# Editing a minibinder against a DNA repair methyltransferase

A tryptophan, set in a loop between a proline and a serine, is the landmark of this binding site. It belongs to the target, methylated-DNA--[protein]-cysteine S-methyltransferase from Actinomycetes.

Target sequence: MCQARAELSEYFVGKRKTFTVPLDWAHVAASASEFSVQVWRLLQGIAYGATTTYGALAREMGSVGLSQRVGQVVGRNPWSVIVPCHRVLGADGSLTGYAGGLDRKRWLLQHEEPSAAEAGRLF

Starting minibinder, 79 residues: MEVITTKELLEALEELHRDATKELERLGAEERRKGKGSKEARRRLEQIRSFLKELIKTQEANLEALNSFAFEAERERRQ

Predicted starting complex, target first:
Amino acid sequence: MCQARAELSEYFVGKRKTFTVPLDWAHVAASASEFSVQVWRLLQGIAYGATTTYGALAREMGSVGLSQRVGQVVGRNPWSVIVPCHRVLGADGSLTGYAGGLDRKRWLLQHEEPSAAEAGRLF
Amino acid sequence: MEVITTKELLEALEELHRDATKELERLGAEERRKGKGSKEARRRLEQIRSFLKELIKTQEANLEALNSFAFEAERERRQ
């Protein structure tokens, strides 16, 4: 509990890029499909400041034809922020397909852009 | 290093929102007393608190959806 709160606080103030708190996947696996769990675990591999697409994730799941199913699963992410569903974009770079609201997704992506102080430039 | 559940993540977000609210109240009182304070720091904390409120709503909805999925699976097994 204390670790999750501390890491989230550090993330929001711009001091943390990677979460190390362990997640209870056993409970989630008991309540969600194997497909869903596999998608959420793929999201964990998207680095801070990087993005991917629903199509790319679908290809990793076995076929680009899975893109709509992947999109539904990404929107049901049970690990807000820690599992980075906000880093998944549409094929054209758009923020479409995010069930939790585009303002939240946009805020998180802007937050993850390097600061001028950290990167030696504003952007 | 303890493993966290989806409900414990919700609780952590709620605690952060409460902490942000308390700090905004403290900064507001300091500004009134001194006539000045860091307006940028307060505005950024307000944005973080507002975003935490939206995250709490989303985490609650996703936790409820996860529990509803398990309920439907259990019901099908009993048929």

The binder's opening loop pairs with the backbone of target Pro22 and Asp24. Helix 1 lies against target Trp79 and Arg5, while helix 2 runs from target Phe12 and Trp107 past Arg104 to Ser31.

Every binding outcome here comes from scoring the interface of a predicted structure, not from measurement. Each mutant is made from, and compared with, the best design so far, called the working design.

## Mutant 1: E8D/L66A

With E8D/L66A, the modelled interaction stays about the same, and neither edit is kept. Shortening binder Glu8 in helix 1 removes its contact with target Met1, and Ala66 in helix 2 only grazes target Ser31, where leucine rested. Both original contacts appear dispensable.

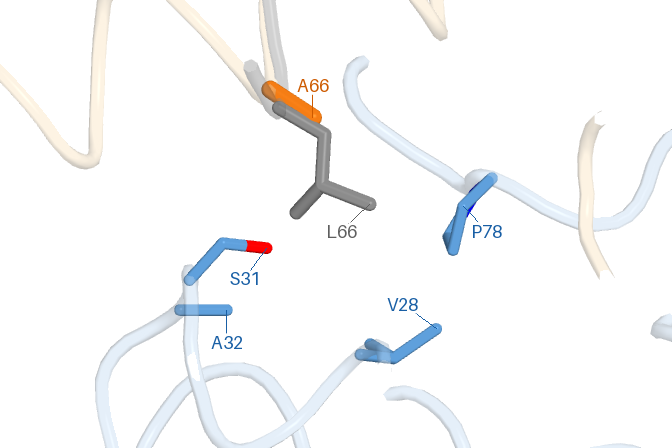
L66A beside target Val28, Ser31, Ala32 and Pro78, with the old side chain gray, the new one orange and target residues blue. In every panel, a dashed line is a polar contact in that particular model; the discussion ignores those that don't recur across predictions.

## Mutant 2: I4V/T6F

I4V/T6F weakens the modelled interaction and is dropped. In the binder's opening loop, Val4 keeps the backbone pairing but no longer reaches target Leu23. Binder Phe6 adds target Val28 to threonine's contacts with target Pro78 and Trp79. Lost loop packing or an awkwardly large ring could be responsible.

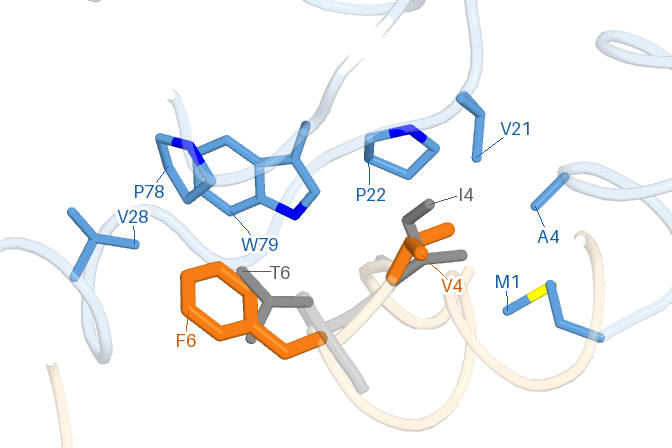
I4V/T6F with target residues including Ala4, Val21, Val28 and Trp79.

## Mutant 3: I4L/L9F

The modelled interaction gets stronger with I4L/L9F, which becomes the working design. Binder Leu4 retains isoleucine's contacts, adds packing against target Trp79 and hydrogen-bonds to it through the binder backbone. In helix 1, Phe9 keeps target Trp79 and Ile82 and also reaches target Leu8. Together the edits plausibly fill this hydrophobic patch better, though their shares cannot be separated.

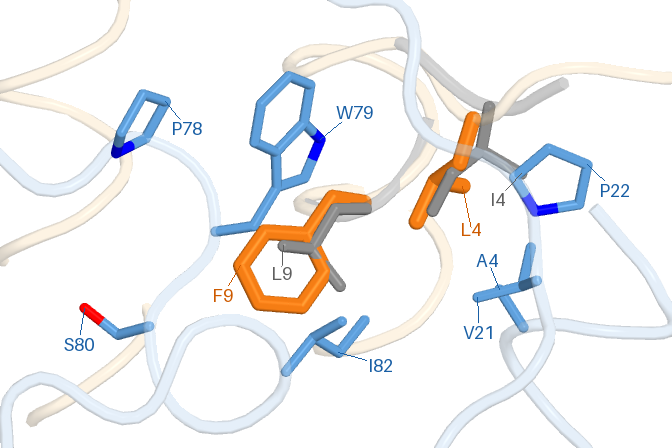
I4L/L9F among target Ala4, Val21, Trp79 and Ile82.

## Mutant 4: F9Y/E54N

F9Y/E54N leaves the modelled interaction essentially unchanged, so the working design stands. Binder Tyr9 packs like phenylalanine and adds a hydrogen bond to the backbone of target Ser80. In helix 2, Asn54 brushes target Arg104, whereas glutamate had no steady partner. The new bond may only repay the cost of taking a hydroxyl out of water.

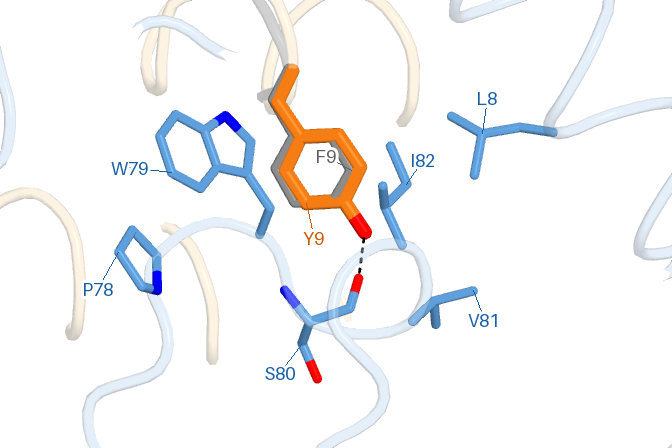
F9Y near target Leu8, Trp79, Ser80 and Ile82.

## Mutant 5: F9W/L55H

Under F9W/L55H the modelled interaction gets weaker, and both edits are discarded. Binder Trp9 gains target Ala4 and a bond to the backbone of target Ser80, but binder Leu4 loses its packing against target Trp79. Binder His55 settles against Ser80, where leucine lightly touched target Ser80, Val81 and Arg104. The larger ring may crowd Leu4, or polar histidine may suit its surroundings poorly.

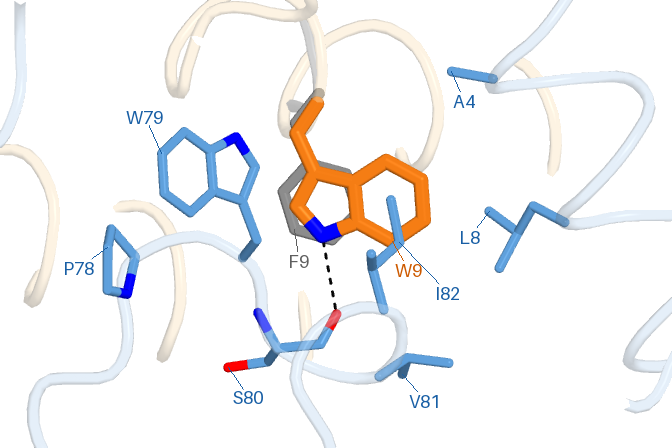
F9W with target Ala4, Leu8, Trp79, Ser80 and Ile82.

## Mutant 6: T6P/F51V

T6P/F51V strengthens the modelled interaction, and both edits join the working design. Binder Thr6 touched only target Trp79, whereas Pro6 also meets target His27, Val28 and Pro78. Proline is well suited to the start of a helix, and here it offers a compact nonpolar surface.

In helix 2, Val51 keeps target Phe12, Arg104 and Trp107 but gives up Val81 and Leu108. Binder Leu55 now rests against target Val81 and Arg104, so removing bulk may let the helix seat better. Either edit could supply the gain.

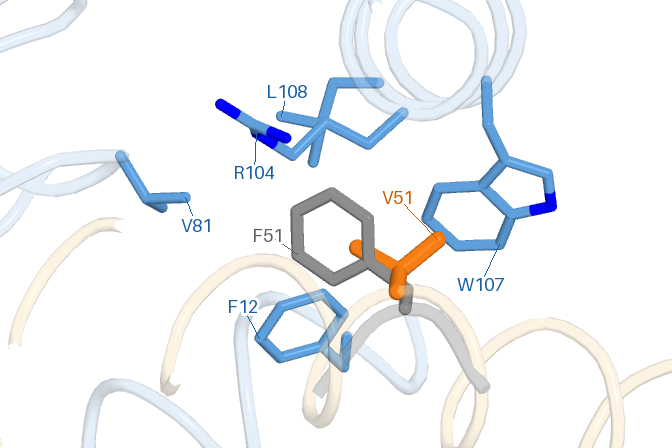
F51V facing target Phe12, Val81, Arg104, Trp107 and Leu108.

## Mutant 7: L4N/E54D

The modelled interaction holds level with L4N/E54D, which is not adopted. Binder Asn4 loses leucine's hydrophobic packing but preserves the backbone pairing and hydrogen-bonds to target Trp79. Binder Asp54 stays against target Arg104 and adds a backbone hydrogen bond to it. Polar contacts may be offsetting the lost packing.

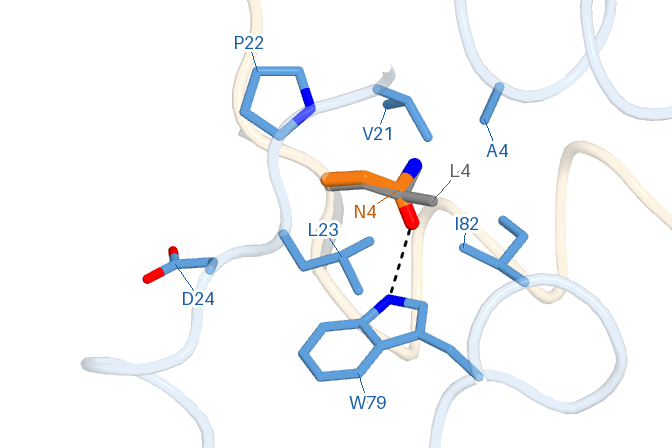
L4N alongside target Pro22, Leu23, Asp24 and Trp79.

## Mutant 8: T58S/L66F

T58S/L66F makes no clear difference to the modelled interaction and is set aside. Binder Ser58 loses threonine's hydrogen bond to target Arg104, while Phe66 trades target Ser31 for Pro78. Either these contacts matter little or the changes cancel.

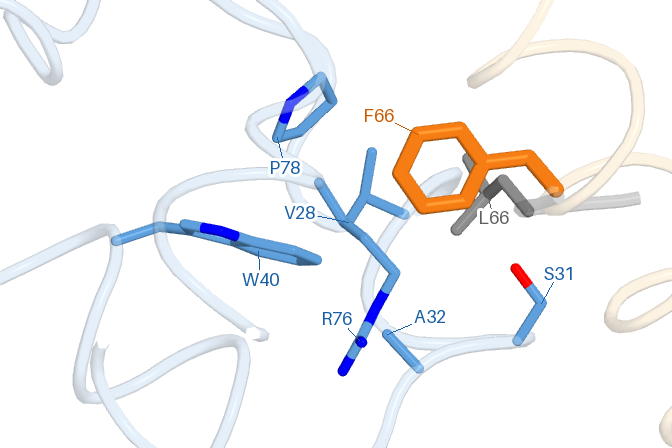
L66F near target Ser31, Trp40, Arg76 and Pro78.

## Mutant 9: E8D/L55I

After E8D/L55I, the modelled interaction is much as before, and the working design stays. Binder position 8 hardly reaches target Met1 with either acid. Binder Ile55 keeps target Arg104 but loses Val81, while binder Gln59 gains contacts with target Asn77 and Ser80. An aliphatic side chain of leucine's size seems acceptable at 55.

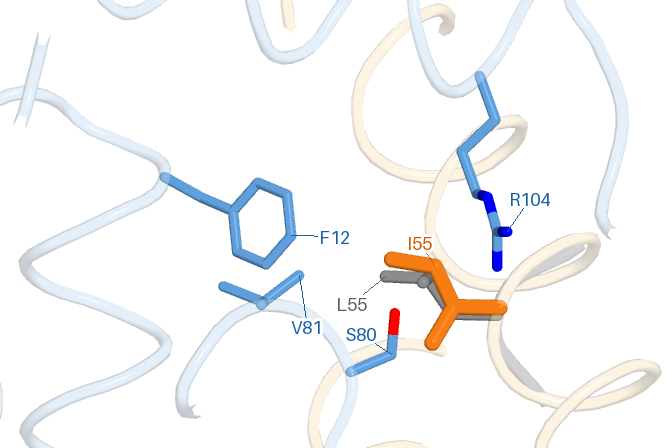
L55I with target Phe12, Ser80, Val81 and Arg104.

## Mutant 10: V3P/L66H

V3P/L66H neither strengthens nor weakens the modelled interaction appreciably, and is not kept. Binder Pro3 adds target Leu23 to valine's contacts with target Pro22 and Asp24. Binder His66 only skims target Ser31, and binder Phe69 loses target Ser31 and Ala32. Both ends of the interface appear to tolerate some variation.

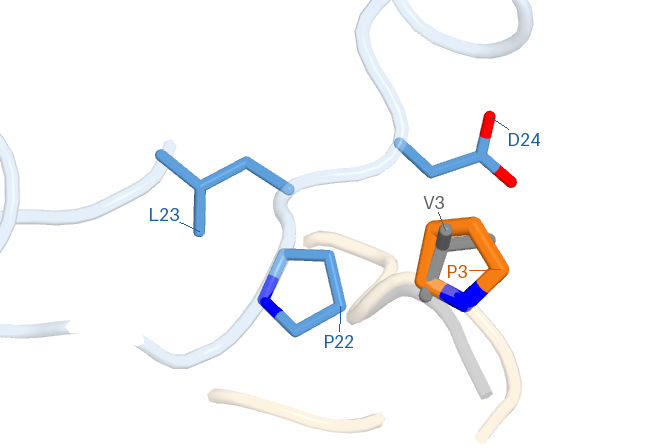
V3P along target Pro22, Leu23 and Asp24.

## Mutant 11: E11D/L55W

With E11D/L55W, the modelled interaction gets far weaker, and the pair is rejected. Binder position 11 has no steady target contact before or after, so suspicion falls on Trp55. It keeps target Val81, leaves target Arg104 and spreads over target Leu8, Phe12 and Ser80. The extra contacts do not explain the loss, but the indole may be too large for this space.

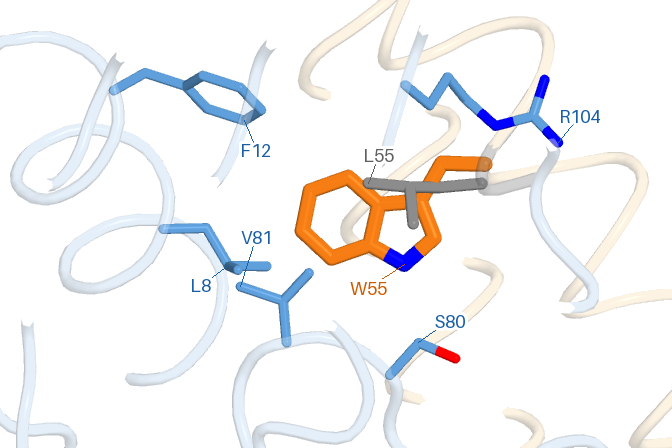
L55W among target Leu8, Phe12, Ser80, Val81 and Arg104.

## Mutant 12: L13H/V51I

A weaker modelled interaction follows L13H/V51I, so neither edit is retained. In helix 1, His13 presses against target Leu8, which leucine scarcely reached. Binder Ile51 meets the same target residues as valine. Placing a polar ring against a hydrophobic side chain may be costly, as may extra bulk at 51, but the contacts do not decide this.

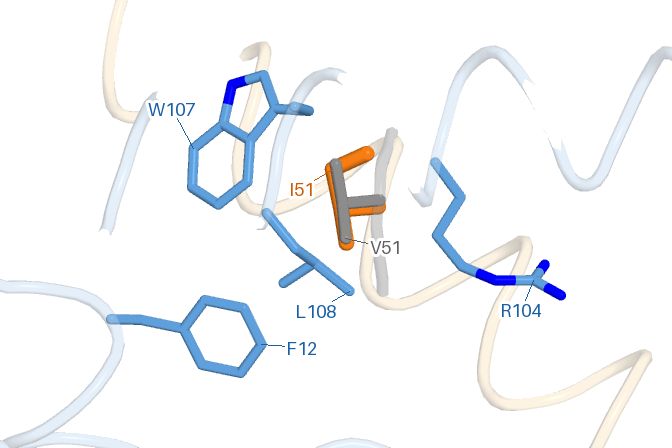
V51I facing target Phe12, Arg104, Trp107 and Leu108.

## Mutant 13: P6A/L16F

P6A/L16F leaves the modelled interaction about level and is not carried forward. Binder Ala6 surrenders proline's packing, retaining only faint contact with target Pro78 and Trp79. Further along helix 1, Phe16 adds target Phe12 to leucine's contacts with target Arg5, Leu8 and Ser9. That aromatic contact may mask a loss at position 6.

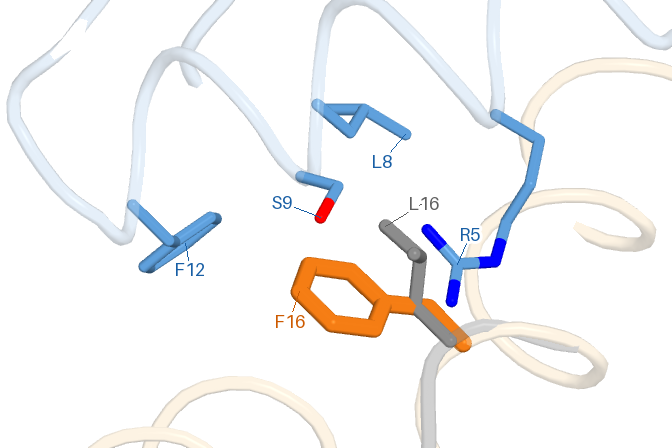
L16F beside target Arg5, Leu8, Ser9 and Phe12.

## Mutant 14: E54Q/L55P

E54Q/L55P makes the modelled interaction much weaker and is dropped. Binder Gln54 keeps target Arg104 and adds Tyr98 and Gly100, but Pro55 loses leucine's packing against target Val81 and Arg104. Binder Val51 and Thr58 also lose that arginine. Proline lacks the amide hydrogen needed in mid-helix, so distortion of helix 2 is a likely cause.

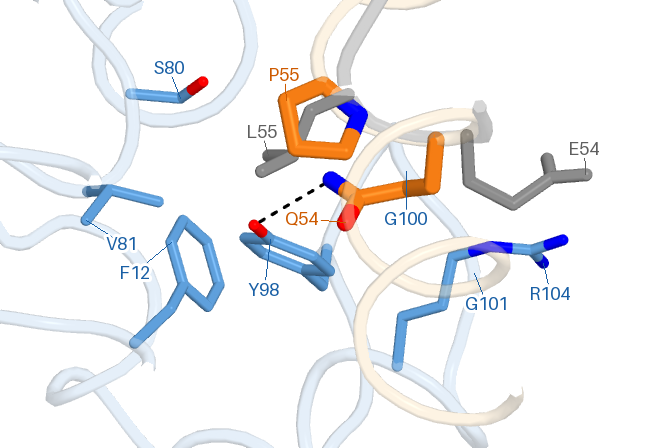
E54Q/L55P with target Ser80, Val81, Tyr98, Gly100 and Arg104.

## Mutant 15: V3N/Q59Y

The modelled interaction weakens with V3N/Q59Y, leaving the working design in place. Binder Asn3 keeps valine's contacts and adds target Leu23. Binder Tyr59 loses glutamine's hydrogen bond to the backbone of target Pro78 and finds no steady partner, while binder Asn62 loses its bond to target Asn77. These lost polar contacts are the likelier cause.

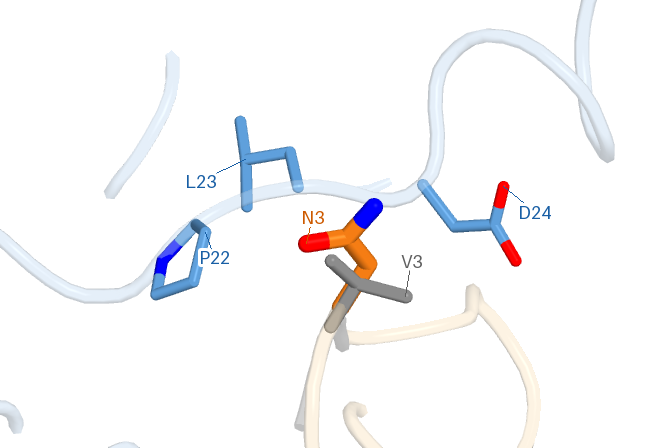
V3N along target Pro22, Leu23 and Asp24.

## Mutant 16: L13Y/L66R

For L13Y/L66R, the modelled interaction is weaker, and both edits are abandoned. Binder Tyr13 gains packing against target Leu8 and a bond to the backbone of target Ser80. Binder Arg66 loses leucine's hold on target Ser31 and lies near target Arg76. Charge repulsion could contribute, as could a polar ring at 13, a feature shared with mutant 12.

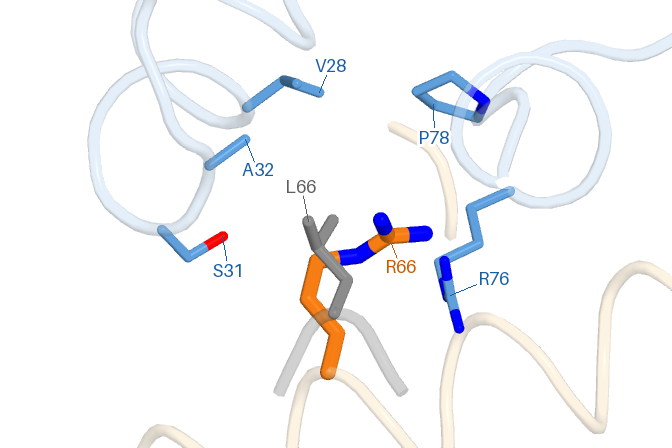
L66R near target Val28, Ser31, Arg76 and Pro78.

## Mutant 17: S68R/E76R

S68R/E76R gives a stronger modelled interaction and becomes the working design. Neither helix 2 position touches the target steadily before or after, and the only added contact is a distant one between binder Glu2 and target Met1. The contacts do not explain this gain. The binder's more positive charge is one possible influence.

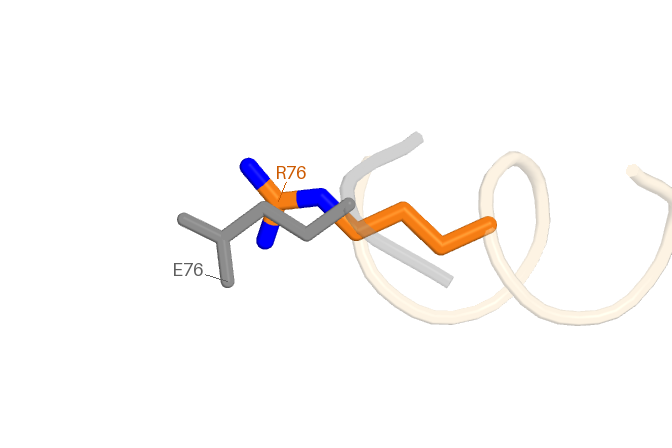
E76R, with the old binder laid onto the new pose and no target residue close enough to draw.

## Mutant 18: E54T/E72R

Little changes in the modelled interaction with E54T/E72R, and the edits are not kept. Binder Thr54 loses glutamate's packing against target Arg104 but retains the backbone hydrogen bond to it seen in the working design. Binder position 72 remains without a steady partner. A negative charge at 54 appears unnecessary.

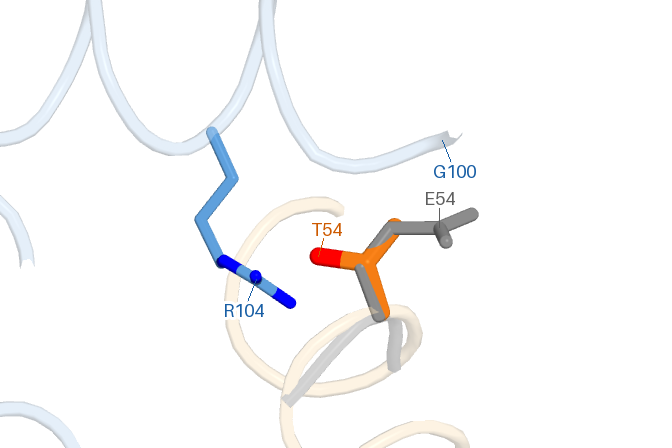
E54T beside target Gly100 and Arg104.

## The final design: I4L/T6P/L9F/F51V/S68R/E76R

The best design is mutant 17, which also carries the edits of mutants 3 and 6. Its modelled interaction is far stronger than the starting design's, and its interface is predicted with confidence.

Final sequence: MEVLTPKEFLEALEELHRDATKELERLGAEERRKGKGSKEARRRLEQIRSVLKELIKTQEANLEALNRFAFEAERRRRQ

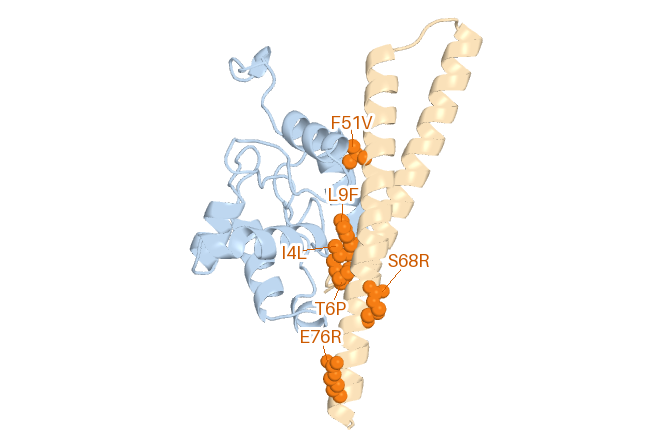
The final complex, with the target pale blue, the binder pale orange and side chains that differ from the start as orange spheres.

## What this target wants from a binder

Around target Trp79, the predictions favor fitted nonpolar side chains: binder Leu4, Pro6 and Phe9, with position 4 also pairing with the backbone of target Pro22 and Asp24. Along helix 2 they favor modest aliphatic residues, with Val51 against target Phe12 and Trp107, and leucine or isoleucine at 55 beside target Arg104. Since the edits come in pairs, these individual preferences are inferences.

Polar contacts complete the predicted interface. Binder Gln59 and Asn62 bond to the target backbone just before Trp79 and seem worth preserving, while binder Glu15 and Asp19, never edited, form salt bridges with target Arg5. Binder positions 8 and 54 look permissive, and arginines at 68 and 76 are favored together for unclear reasons.

The predictions argue most strongly against designs with tryptophan or proline at binder position 55. They also disfavor those carrying polar rings at 13 or tyrosine at 59, and suggest caution with large rings at 6 or tryptophan at 9. Fit and an intact helix appear to matter more than simply adding contacts.